# Stepwise editing of a minibinder against a DUF3244 domain-containing protein

The starting design was an 83-residue minibinder with a short strand and three helices, modelled against a DUF3244 domain-containing protein from Bacteroidales. Its strand paired with a target strand, helices 1 and 3 lay across the target's sheet and neighbouring loops, and helix 2 rested against the target's N-terminal helix.

Target sequence: MKKLLTIFLMIMAVAIQSFADETKTSPSTEKVGLDYKNSNQSVPTHRAPARIDLNVYYDAEAQIITVTYSGKADGDVYLYLNETLVDYDTEINTSFSLPSPTGLYRIEIITDNWTASGYLEL

Starting binder sequence: NIPPIPPPVYSIDDLPEEEKKEVKRKRKIRKYMRAIKKILKKLSKIGKILFVFLLILYIYEIGGEEAEMMIEILLILLFKSLQ

The two are predicted to dock like this:
Amino acid sequence: MKKLLTIFLMIMAVAIQSFADETKTSPSTEKVGLDYKNSNQSVPTHRAPARIDLNVYYDAEAQIITVTYSGKADGDVYLYLNETLVDYDTEINTSFSLPSPTGLYRIEIITDNWTASGYLEL
Amino acid sequence: NIPPIPPPVYSIDDLPEEEKKEVKRKRKIRKYMRAIKKILKKLSKIGKILFVFLLILYIYEIGGEEAEMMIEILLILLFKSLQ
Repeated sequence: MKKLLTIFLMIMAVAIQSFADETKTSPSTEKVGLDYKNSNQSVPTHRAPARIDLNVYYDAEAQIITVTYSGKADGDVYLYLNETLVDYDTEINTSFSLPSPTGLYRIEIITDNWTASGYLEL
Repeated sequence: NIPPIPPPVYSIDDLPEEEKKEVKRKRKIRKYMRAIKKILKKLSKIGKILFVFLLILYIYEIGGEEAEMMIEILLILLFKSLQ
């Protein structure tokens, strides 16, 4: 089966790429989805600060992005550098070590009911 | 001093249909990745590499629009687990 050989070669190529890191060029049309249209049902709970207490911190000295969330929603977090996925966590409360001090980072948080995204250009 | 970056929040139901589909696919992928992460924690270093290799073979055979993203996530999970 030629598919098995192809898959084996892909895995070997990925191992080699771990030795030589190269940024993929992606089409840069990712400016949609930054709308402030929140449809949180315009019916805020009495615990609104806790429900929307989602923050993303950047520590330039440590080169870390930290996501903090004190709500109850279940979700995961994606980190992109120049639209290439570079990190991922299965939990919203997480910290990412940044592989590059420059570039356009995008963080995307996806839960069962809502999503959040933001940009950080370094 | 660490400046906070509060991201805008969107309800999934209010997203454009294309973004809504992508987000729903990512929600399904999350369930798989959590199970895989749990399995990876119990495997030896060689076991982790073999397990991820077999998963990539499986995902490649199924194909689909998410295959590349799932493979990228699997490699990230493997790398973080080997540390």

All structures and binding effects described here were computed and should not be taken as experimental findings. Each step edited the running best, initially the starting design. Residues belong to the binder unless marked as the target's.

## 1. Ile2→Phe/Met33→Thr/Ile76→Asn

Ile2 had no stable contact, Met33 in helix 1 touched target Tyr88, and Ile76 in helix 3 covered target Leu85, Val86 and Asp87. Predicted affinity after these edits was greatly reduced. No reliable pose emerged, possibly because two hydrophobic contacts with the sheet had become polar.

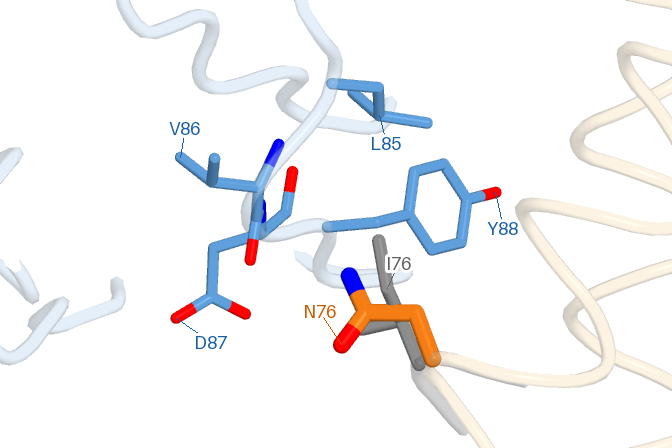
Ile76→Asn, overlaid on the earlier pose near target Leu85 to Tyr88, with the old side chain gray, the new one orange and target residues blue. In every panel, a dashed line is a polar contact in that particular model; the description keeps to bonds found in a majority of the models.

## 2. Arg34→Met/Leu75→Ala/Lys80→Arg

Arg34 in helix 1 and Lys80 in helix 3 formed salt bridges with target Asp74 and Asp87, respectively; Leu75 grazed target Val14. Introduced together, the edits severely compromised predicted affinity. The binder could not be placed confidently, leaving the lost charge at position 34 as only one possible cause.

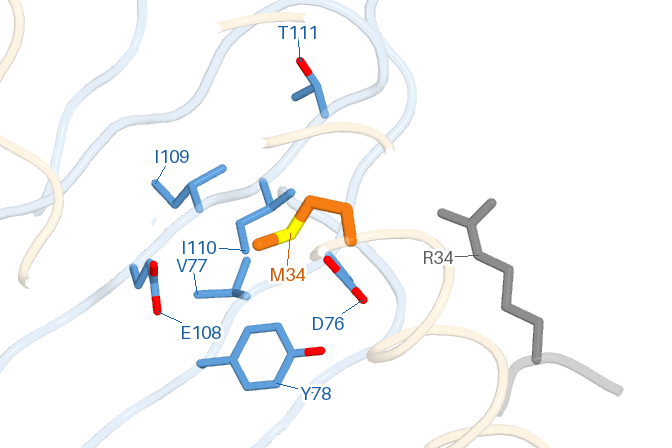
Arg34→Met, overlaid on the earlier pose, with target Asp76, Tyr78 and Ile110.

## 3. Pro7→Tyr/Val9→Leu/Met33→Arg

Pro7 nestled against target Leu54, Val56 and Ala116, strand residue Val9 against target Trp114, and Met33 against target Tyr88. Modelled target engagement fell sharply relative to the running best. No dependable pose was found; the larger side chains may have crowded these sites.

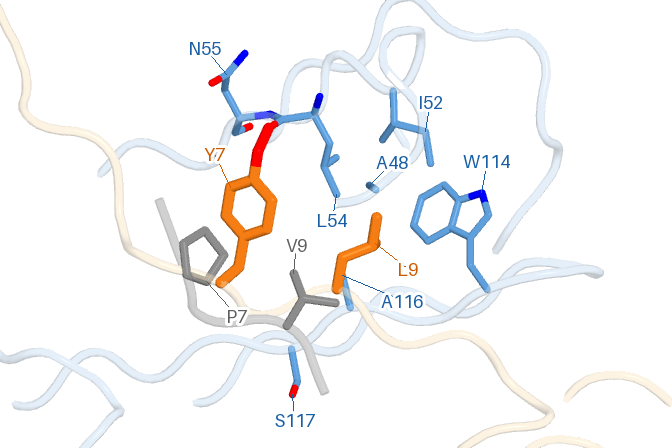
Val9→Leu and Pro7→Tyr, with target Leu54, Trp114 and Ala116.

## 4. Ile12→Asn/Arg30→Tyr/Phe53→Val/Glu72→Trp

Ile12 contacted target Asn113 and Trp114, and Arg30 in helix 1 paired with target Asp112. Phe53 met target Phe8 and Ile11, while Glu72 brushed target Leu85. Predicted affinity stood far below that of the running best. Without a trustworthy pose, contacts could not explain the decline.

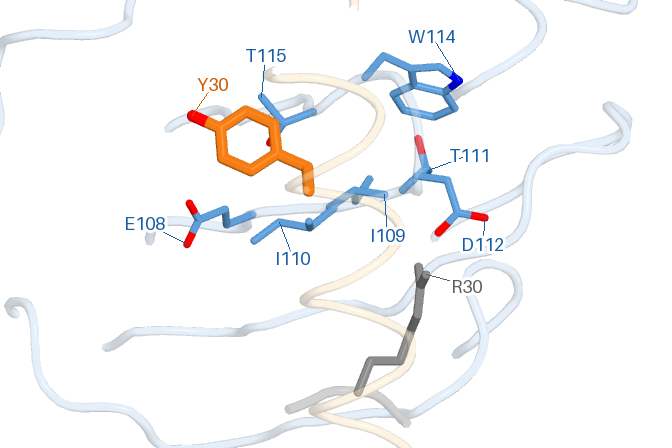
Arg30→Tyr, overlaid on the earlier pose, with target Ile110, Asp112 and Trp114.

## 5. Pro8→Gly/Lys28→Arg/Glu72→Gln/Phe79→Arg

Strand residue Pro8 skimmed target Thr115 to Ser117, and Glu72 brushed target Leu85; Lys28 and Phe79 lacked stable contacts. The edits were predicted to make the binder bind better, and all four were carried forward.

In a shifted pose, Gly8 formed a backbone hydrogen bond with target Ser117, and Gln72 settled against target Leu85. Arg79 in helix 3 reached target Val14, Ser18 and Asp87, while Arg28 remained unengaged. Glycine supplies the backbone NH that proline lacks, so better strand pairing may have helped, as may the new salt bridge to target Asp87.

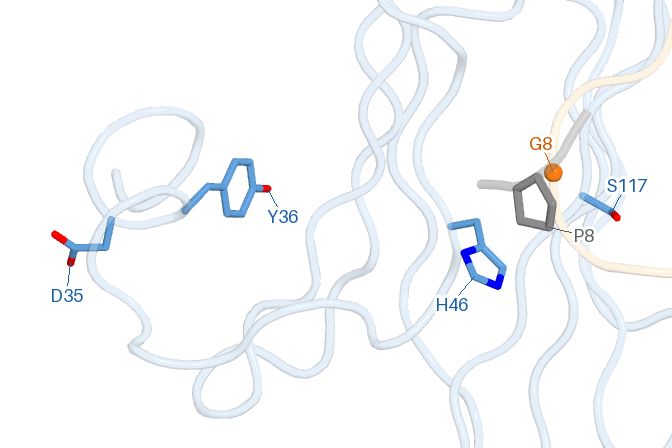
Pro8→Gly, with target Tyr36, His46 and Ser117.

## 6. Ile5→Pro/Val9→Ile/Arg34→Lys/Ile73→Pro

Ile5 hydrogen-bonded to target Tyr119, Val9 touched target Trp114 and Ala116, Arg34 paired with target Asp74, and Ile73 met target Tyr78 and Tyr88. Computed affinity afterwards was essentially unchanged, and the edits were not kept. Ile9 additionally reached target Pro49 and Ile52. Lys34 preserved the salt bridge, suggesting that either positive side chain could serve there.

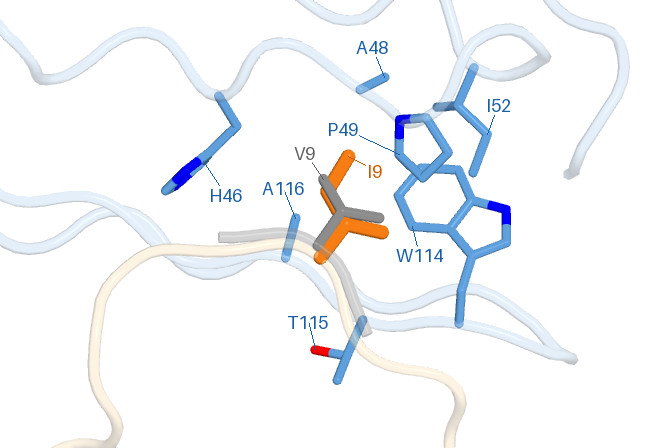
Val9→Ile, with target Pro49, Ile52, Trp114 and Ala116.

## 7. Arg27→Lys/Val52→Leu/Tyr60→Ile/Gln83→Gly

Arg27 in helix 1 hydrogen-bonded to the backbone of target Asp112. Val52 grazed target Ile11, Tyr60 met target Lys3 and Ile7, and Gln83 touched target Ser18. Once introduced, the edits roughly conserved predicted affinity and were not retained. The pose shifted and Lys27 kept the bond, but the other three positions disengaged, suggesting that their contacts with the target helix were dispensable or compensated elsewhere.

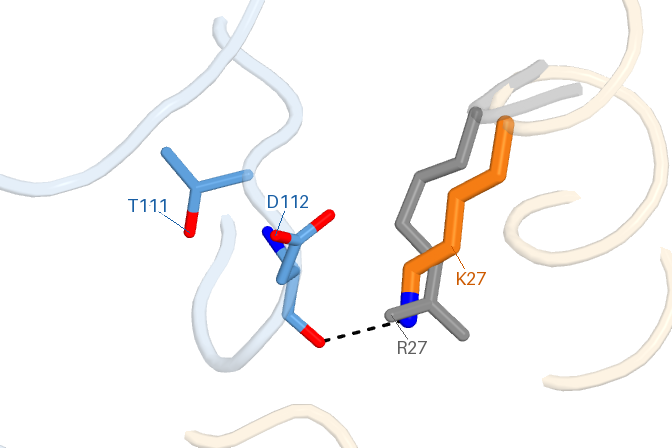
Arg27→Lys beside target Thr111 and Asp112, with the old binder overlaid on the new pose.

## 8. Arg27→Ser/Arg30→Lys/Lys45→Ile

Both arginines engaged target Asp112, and Arg30 also bonded to the backbones of target Asp74 and Ile110. Lys45 in helix 2 met target Phe19 and Glu22. Modelled engagement was reduced relative to the running best. Ser27 still hydrogen-bonded to target Asp112, whereas Ile45 lost contact. Lys30 kept its salt bridge but not the bond to target Ile110, perhaps because lysine cannot span acceptors as arginine's broad guanidinium group does.

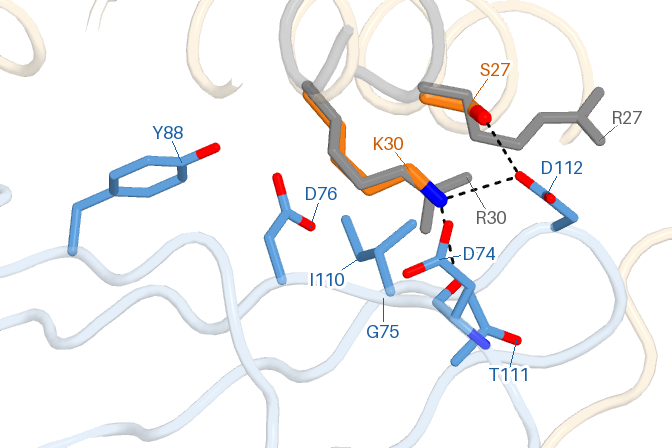
Arg30→Lys and Arg27→Ser, with target Asp74, Ile110 and Asp112.

## 9. Arg34→Met/Leu75→Asn/Leu82→Phe

Arg34 bonded to target Asp74, Gly75 and Thr90. In helix 3, Leu75 covered target Met10, Ile11 and Val14, and Leu82 target Ala15 and Ser18. Expected affinity stood far below that of the running best. The pose moved, Met34 merely rested on target Thr90, and Asn75 and Phe82 disengaged. Arg30 also lost both bonds to the target backbone, so polar anchoring and hydrophobic packing probably both suffered.

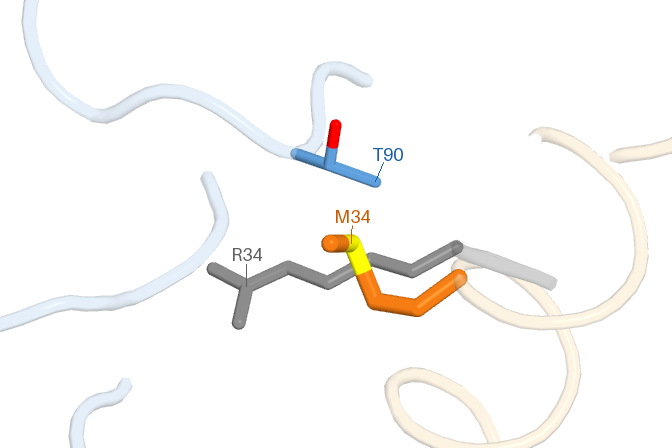
Arg34→Met beside target Thr90, with the old binder overlaid on the new pose.

## 10. Pro7→Leu/Ile12→Tyr/Lys26→Trp/Arg79→Met

Pro7 and Ile12 flanked the strand, near target Ser117 and Trp114, respectively, and Arg79 paired with target Asp87. Lys26 in helix 1 lay across target Tyr78 and Ile110, bonding to target Tyr80 and Glu108. The edits were predicted to make the binder bind worse. In an altered pose, Leu7 gained packing, Met79 disengaged, and Trp26 retained only the nonpolar contacts. Losing the lysine's charged tip plausibly contributed.

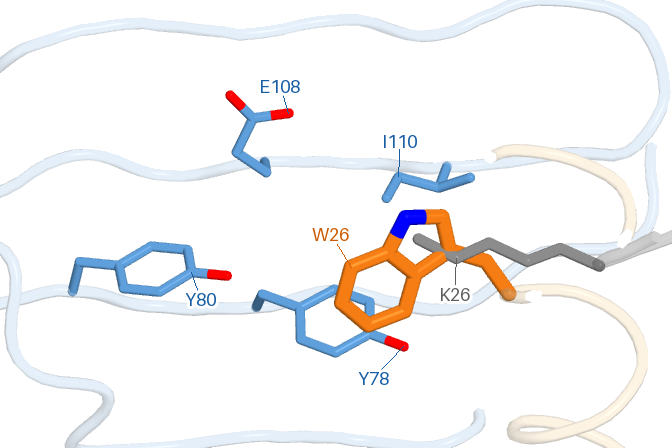
Lys26→Trp, with target Tyr78, Tyr80, Glu108 and Ile110.

## 11. Arg27→Lys/Ile73→Val/Leu77→Met

Arg27 contacted target Asp112, while Ile73 and Leu77 in helix 3 shared target Tyr88. Predicted affinity after the edits was about the same, and they were not adopted. All three contacts survived, although the shorter Val73 no longer reached target Tyr78. This patch apparently tolerated modest changes in hydrophobic shape.

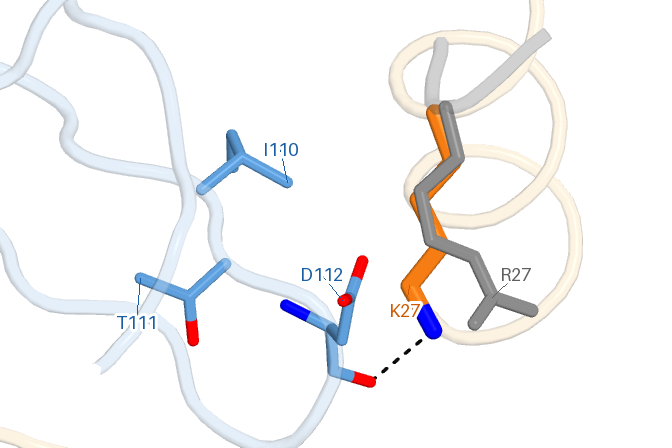
Arg27→Lys, with target Ile110, Thr111 and Asp112.

## 12. Pro4→Ile/Ile12→Asp/Tyr60→Phe

Pro4 grazed target Tyr119, Ile12 shared a backbone hydrogen bond with target Asn113, and Tyr60 bonded to target Lys3. Together, the edits left computed affinity largely conserved and were set aside. Both hydrogen bonds disappeared, but Ile4 lodged against target Tyr58 and Leu120, possibly offsetting the losses.

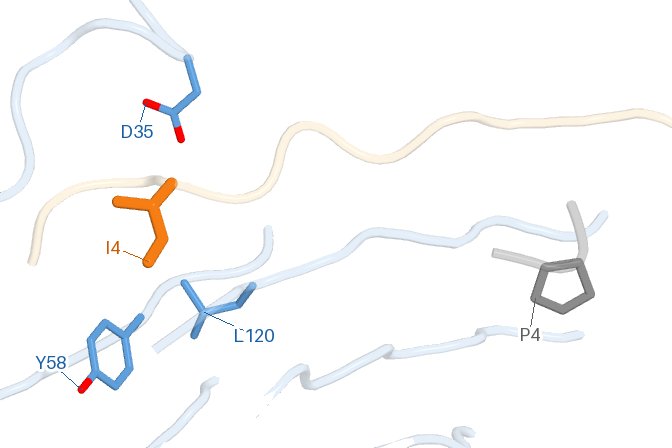
Pro4→Ile near target Tyr58 and Leu120, with the old binder overlaid on the new pose.

## 13. Ile5→Ala/Tyr10→Ala/Arg79→Lys

Ile5 and Tyr10 bonded through their backbones to target Tyr119 and Thr115, respectively; Arg79 contacted target Val14, Ser18 and Asp87. Modelled engagement was comparable to that of the running best, which stayed in place. Ala5 lost its bond, while Ala10 kept the pairing, which requires no particular side chain. Lys79 touched only target Val14, suggesting that the salt bridge gained in step 5 was not essential, nor was Gly8's bond, which also vanished.

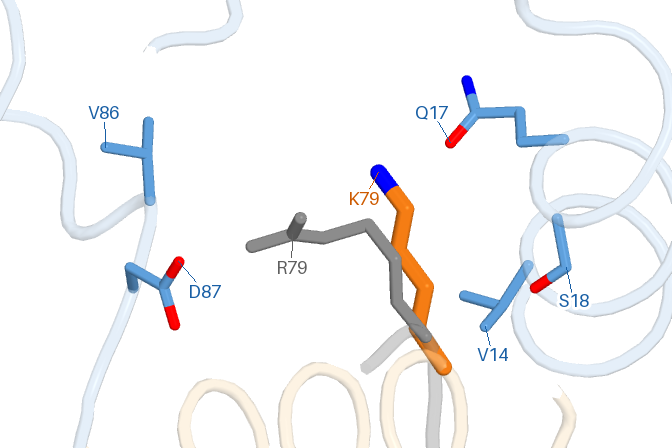
Arg79→Lys, with target Val14, Ser18 and Asp87.

## 14. Lys26→Leu/Ile76→Met/Lys80→Asn

Lys26 paired with target Glu108, Lys80 paired with target Asp87 and Asp89, and Ile76 covered target Leu85 to Tyr88. Predicted affinity fell far below that of the running best. Met76 and Leu26 preserved their packing, and Asn80 still bonded to the backbone of target Tyr88. The three missing salt bridges were therefore the likeliest cause, although neither lysine was tested alone.

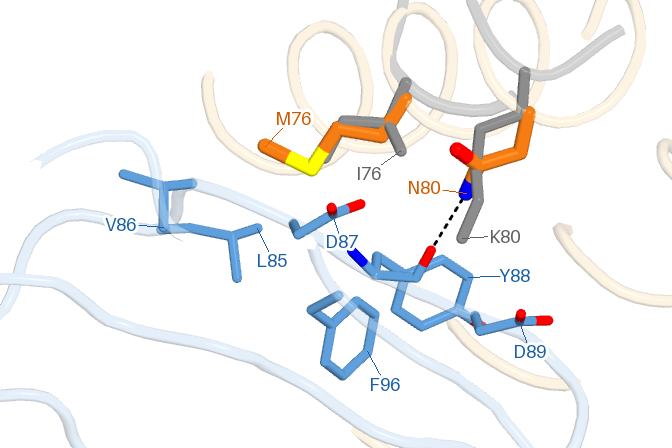
Ile76→Met and Lys80→Asn, with target Leu85 to Asp89.

## 15. Ile5→Leu/Glu19→Val/Arg27→Lys

Loop residue Ile5 bonded to target Tyr119 and Arg27 to target Asp112; Glu19 in helix 1 had no stable partner. The edits were predicted to make the binder bind better and were carried forward. Leu5 and Lys27 kept the same bonds, Val19 remained unengaged, and Pro4 newly touched target Arg106. These small differences did not clearly explain the gain.

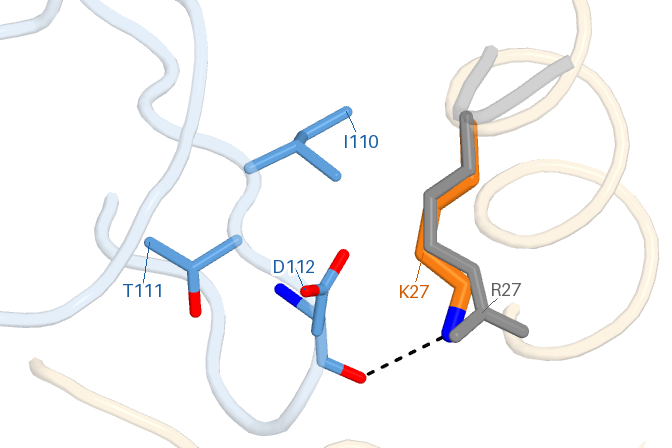
Arg27→Lys, alongside target Ile110 to Asp112.

## 16. Arg34→Tyr/Ile73→Ala/Leu82→Glu

Arg34 paired with target Asp74, Ile73 touched target Tyr78 and Tyr88, and Leu82 met target Ala15 and Ser18. Computed affinity afterwards was greatly reduced. Tyr34 retained only packing against target Thr90, Ala73 reached only target Tyr88, and Glu82 disengaged. As in step 9, losing the polar bonds at position 34 probably contributed.

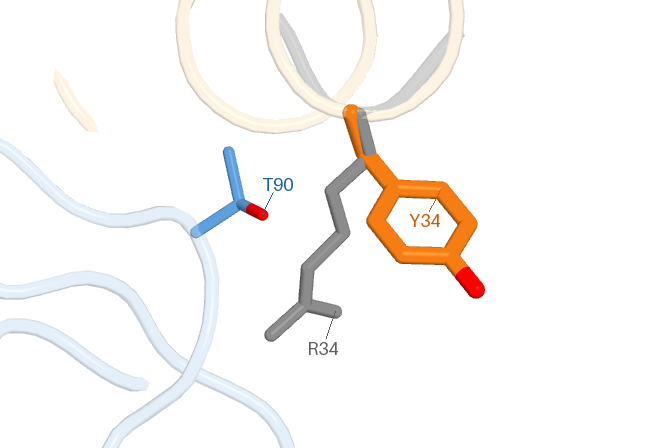
Arg34→Tyr beside target Thr90, with the old binder overlaid on the new pose.

## 17. Val9→Gly/Lys37→Ser/Lys45→Arg

Val9 rested on target Trp114, Lys37 hydrogen-bonded to target Thr90, and Lys45 touched target Phe19. Introduced into the binder, the edits compromised predicted affinity. The first two contacts disappeared and the third became marginal. Glycine may have both removed hydrophobic packing and loosened the strand.

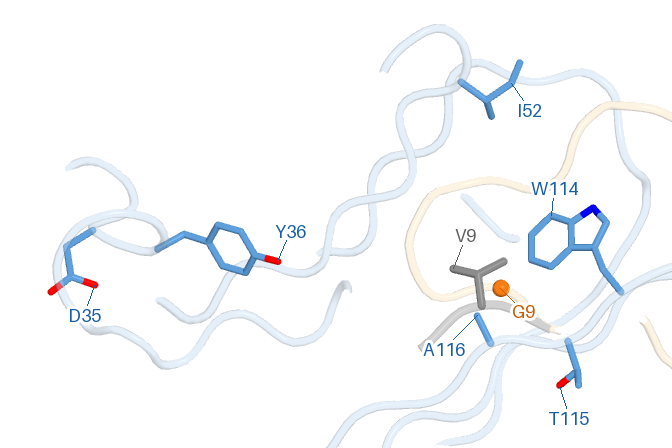
Val9→Gly, with target Trp114, Thr115 and Ala116.

## 18. Gly8→Asp/Arg30→Val/Gln72→Asn/Lys80→Arg

Gly8 paired with target Ser117, and Gln72 grazed target Leu85. Arg30 linked target Asp74, Ile110 and Asp112, while Lys80 bridged target Asp87 and Asp89. Modelled engagement dropped steeply relative to the running best. Despite a shifted pose, Asp8, Asn72 and Arg80 kept those contacts, and Arg80 added others. Val30 touched only target Asp76, making its lost polar bonds the most plausible cause.

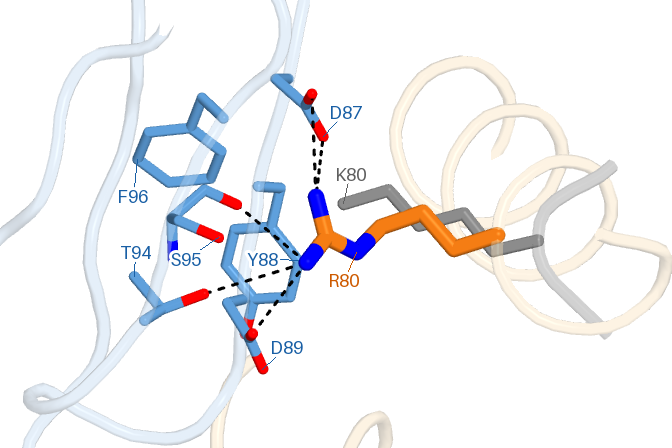
Lys80→Arg, with target Asp87, Asp89, Thr94 and Phe96.

## The final design

The overall best design came from step 15 and was predicted to bind better than the start, with a confidently modelled interface. It carried Ile5→Leu/Pro8→Gly/Glu19→Val/Arg27→Lys/Lys28→Arg/Glu72→Gln/Phe79→Arg.

Final binder sequence: NIPPLPPGVYSIDDLPEEVKKEVKRKKRIRKYMRAIKKILKKLSKIGKILFVFLLILYIYEIGGEEAEMMIQILLILLRKSLQ

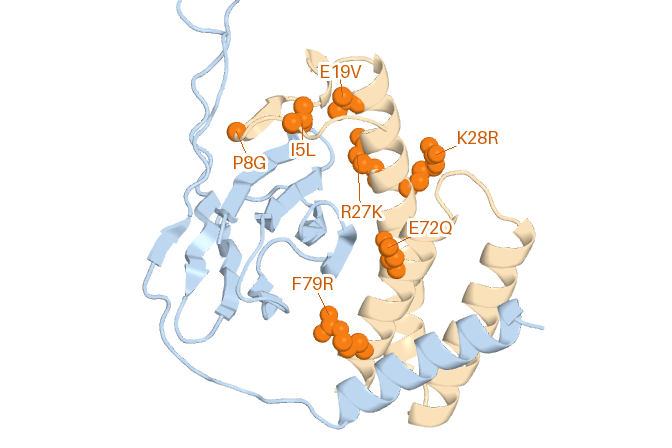
The final complex, with the target pale blue, the binder pale orange and side chains that differ from the start as orange spheres.

## What the predictions favored

Because edits always came in groups, preferences at single positions remained inferences. The predictions chiefly favored long, positive side chains facing the target's acidic residues: Lys26 for target Glu108, Arg30 for target Asp112 and nearby backbone, arginine or lysine at 34 for target Asp74, and Lys80 for target Asp87 and Asp89. Either positive residue served at 27 and 79.

They also favored a strand paired with target Thr115 and Ser117, with glycine at 8 and valine or isoleucine at 9 against target Trp114. Hydrophobic residues at 33, 73, 76 and 77 covered target Tyr88, while Leu75 and Leu82 joined helix 2 against the target's helix.

The changes to avoid were those seen in designs with weaker predicted binding: polar residues at these hydrophobic sites, removal of the side chain at 9 and, most consistently, loss of the positive charge at 26, 30, 34 or 80.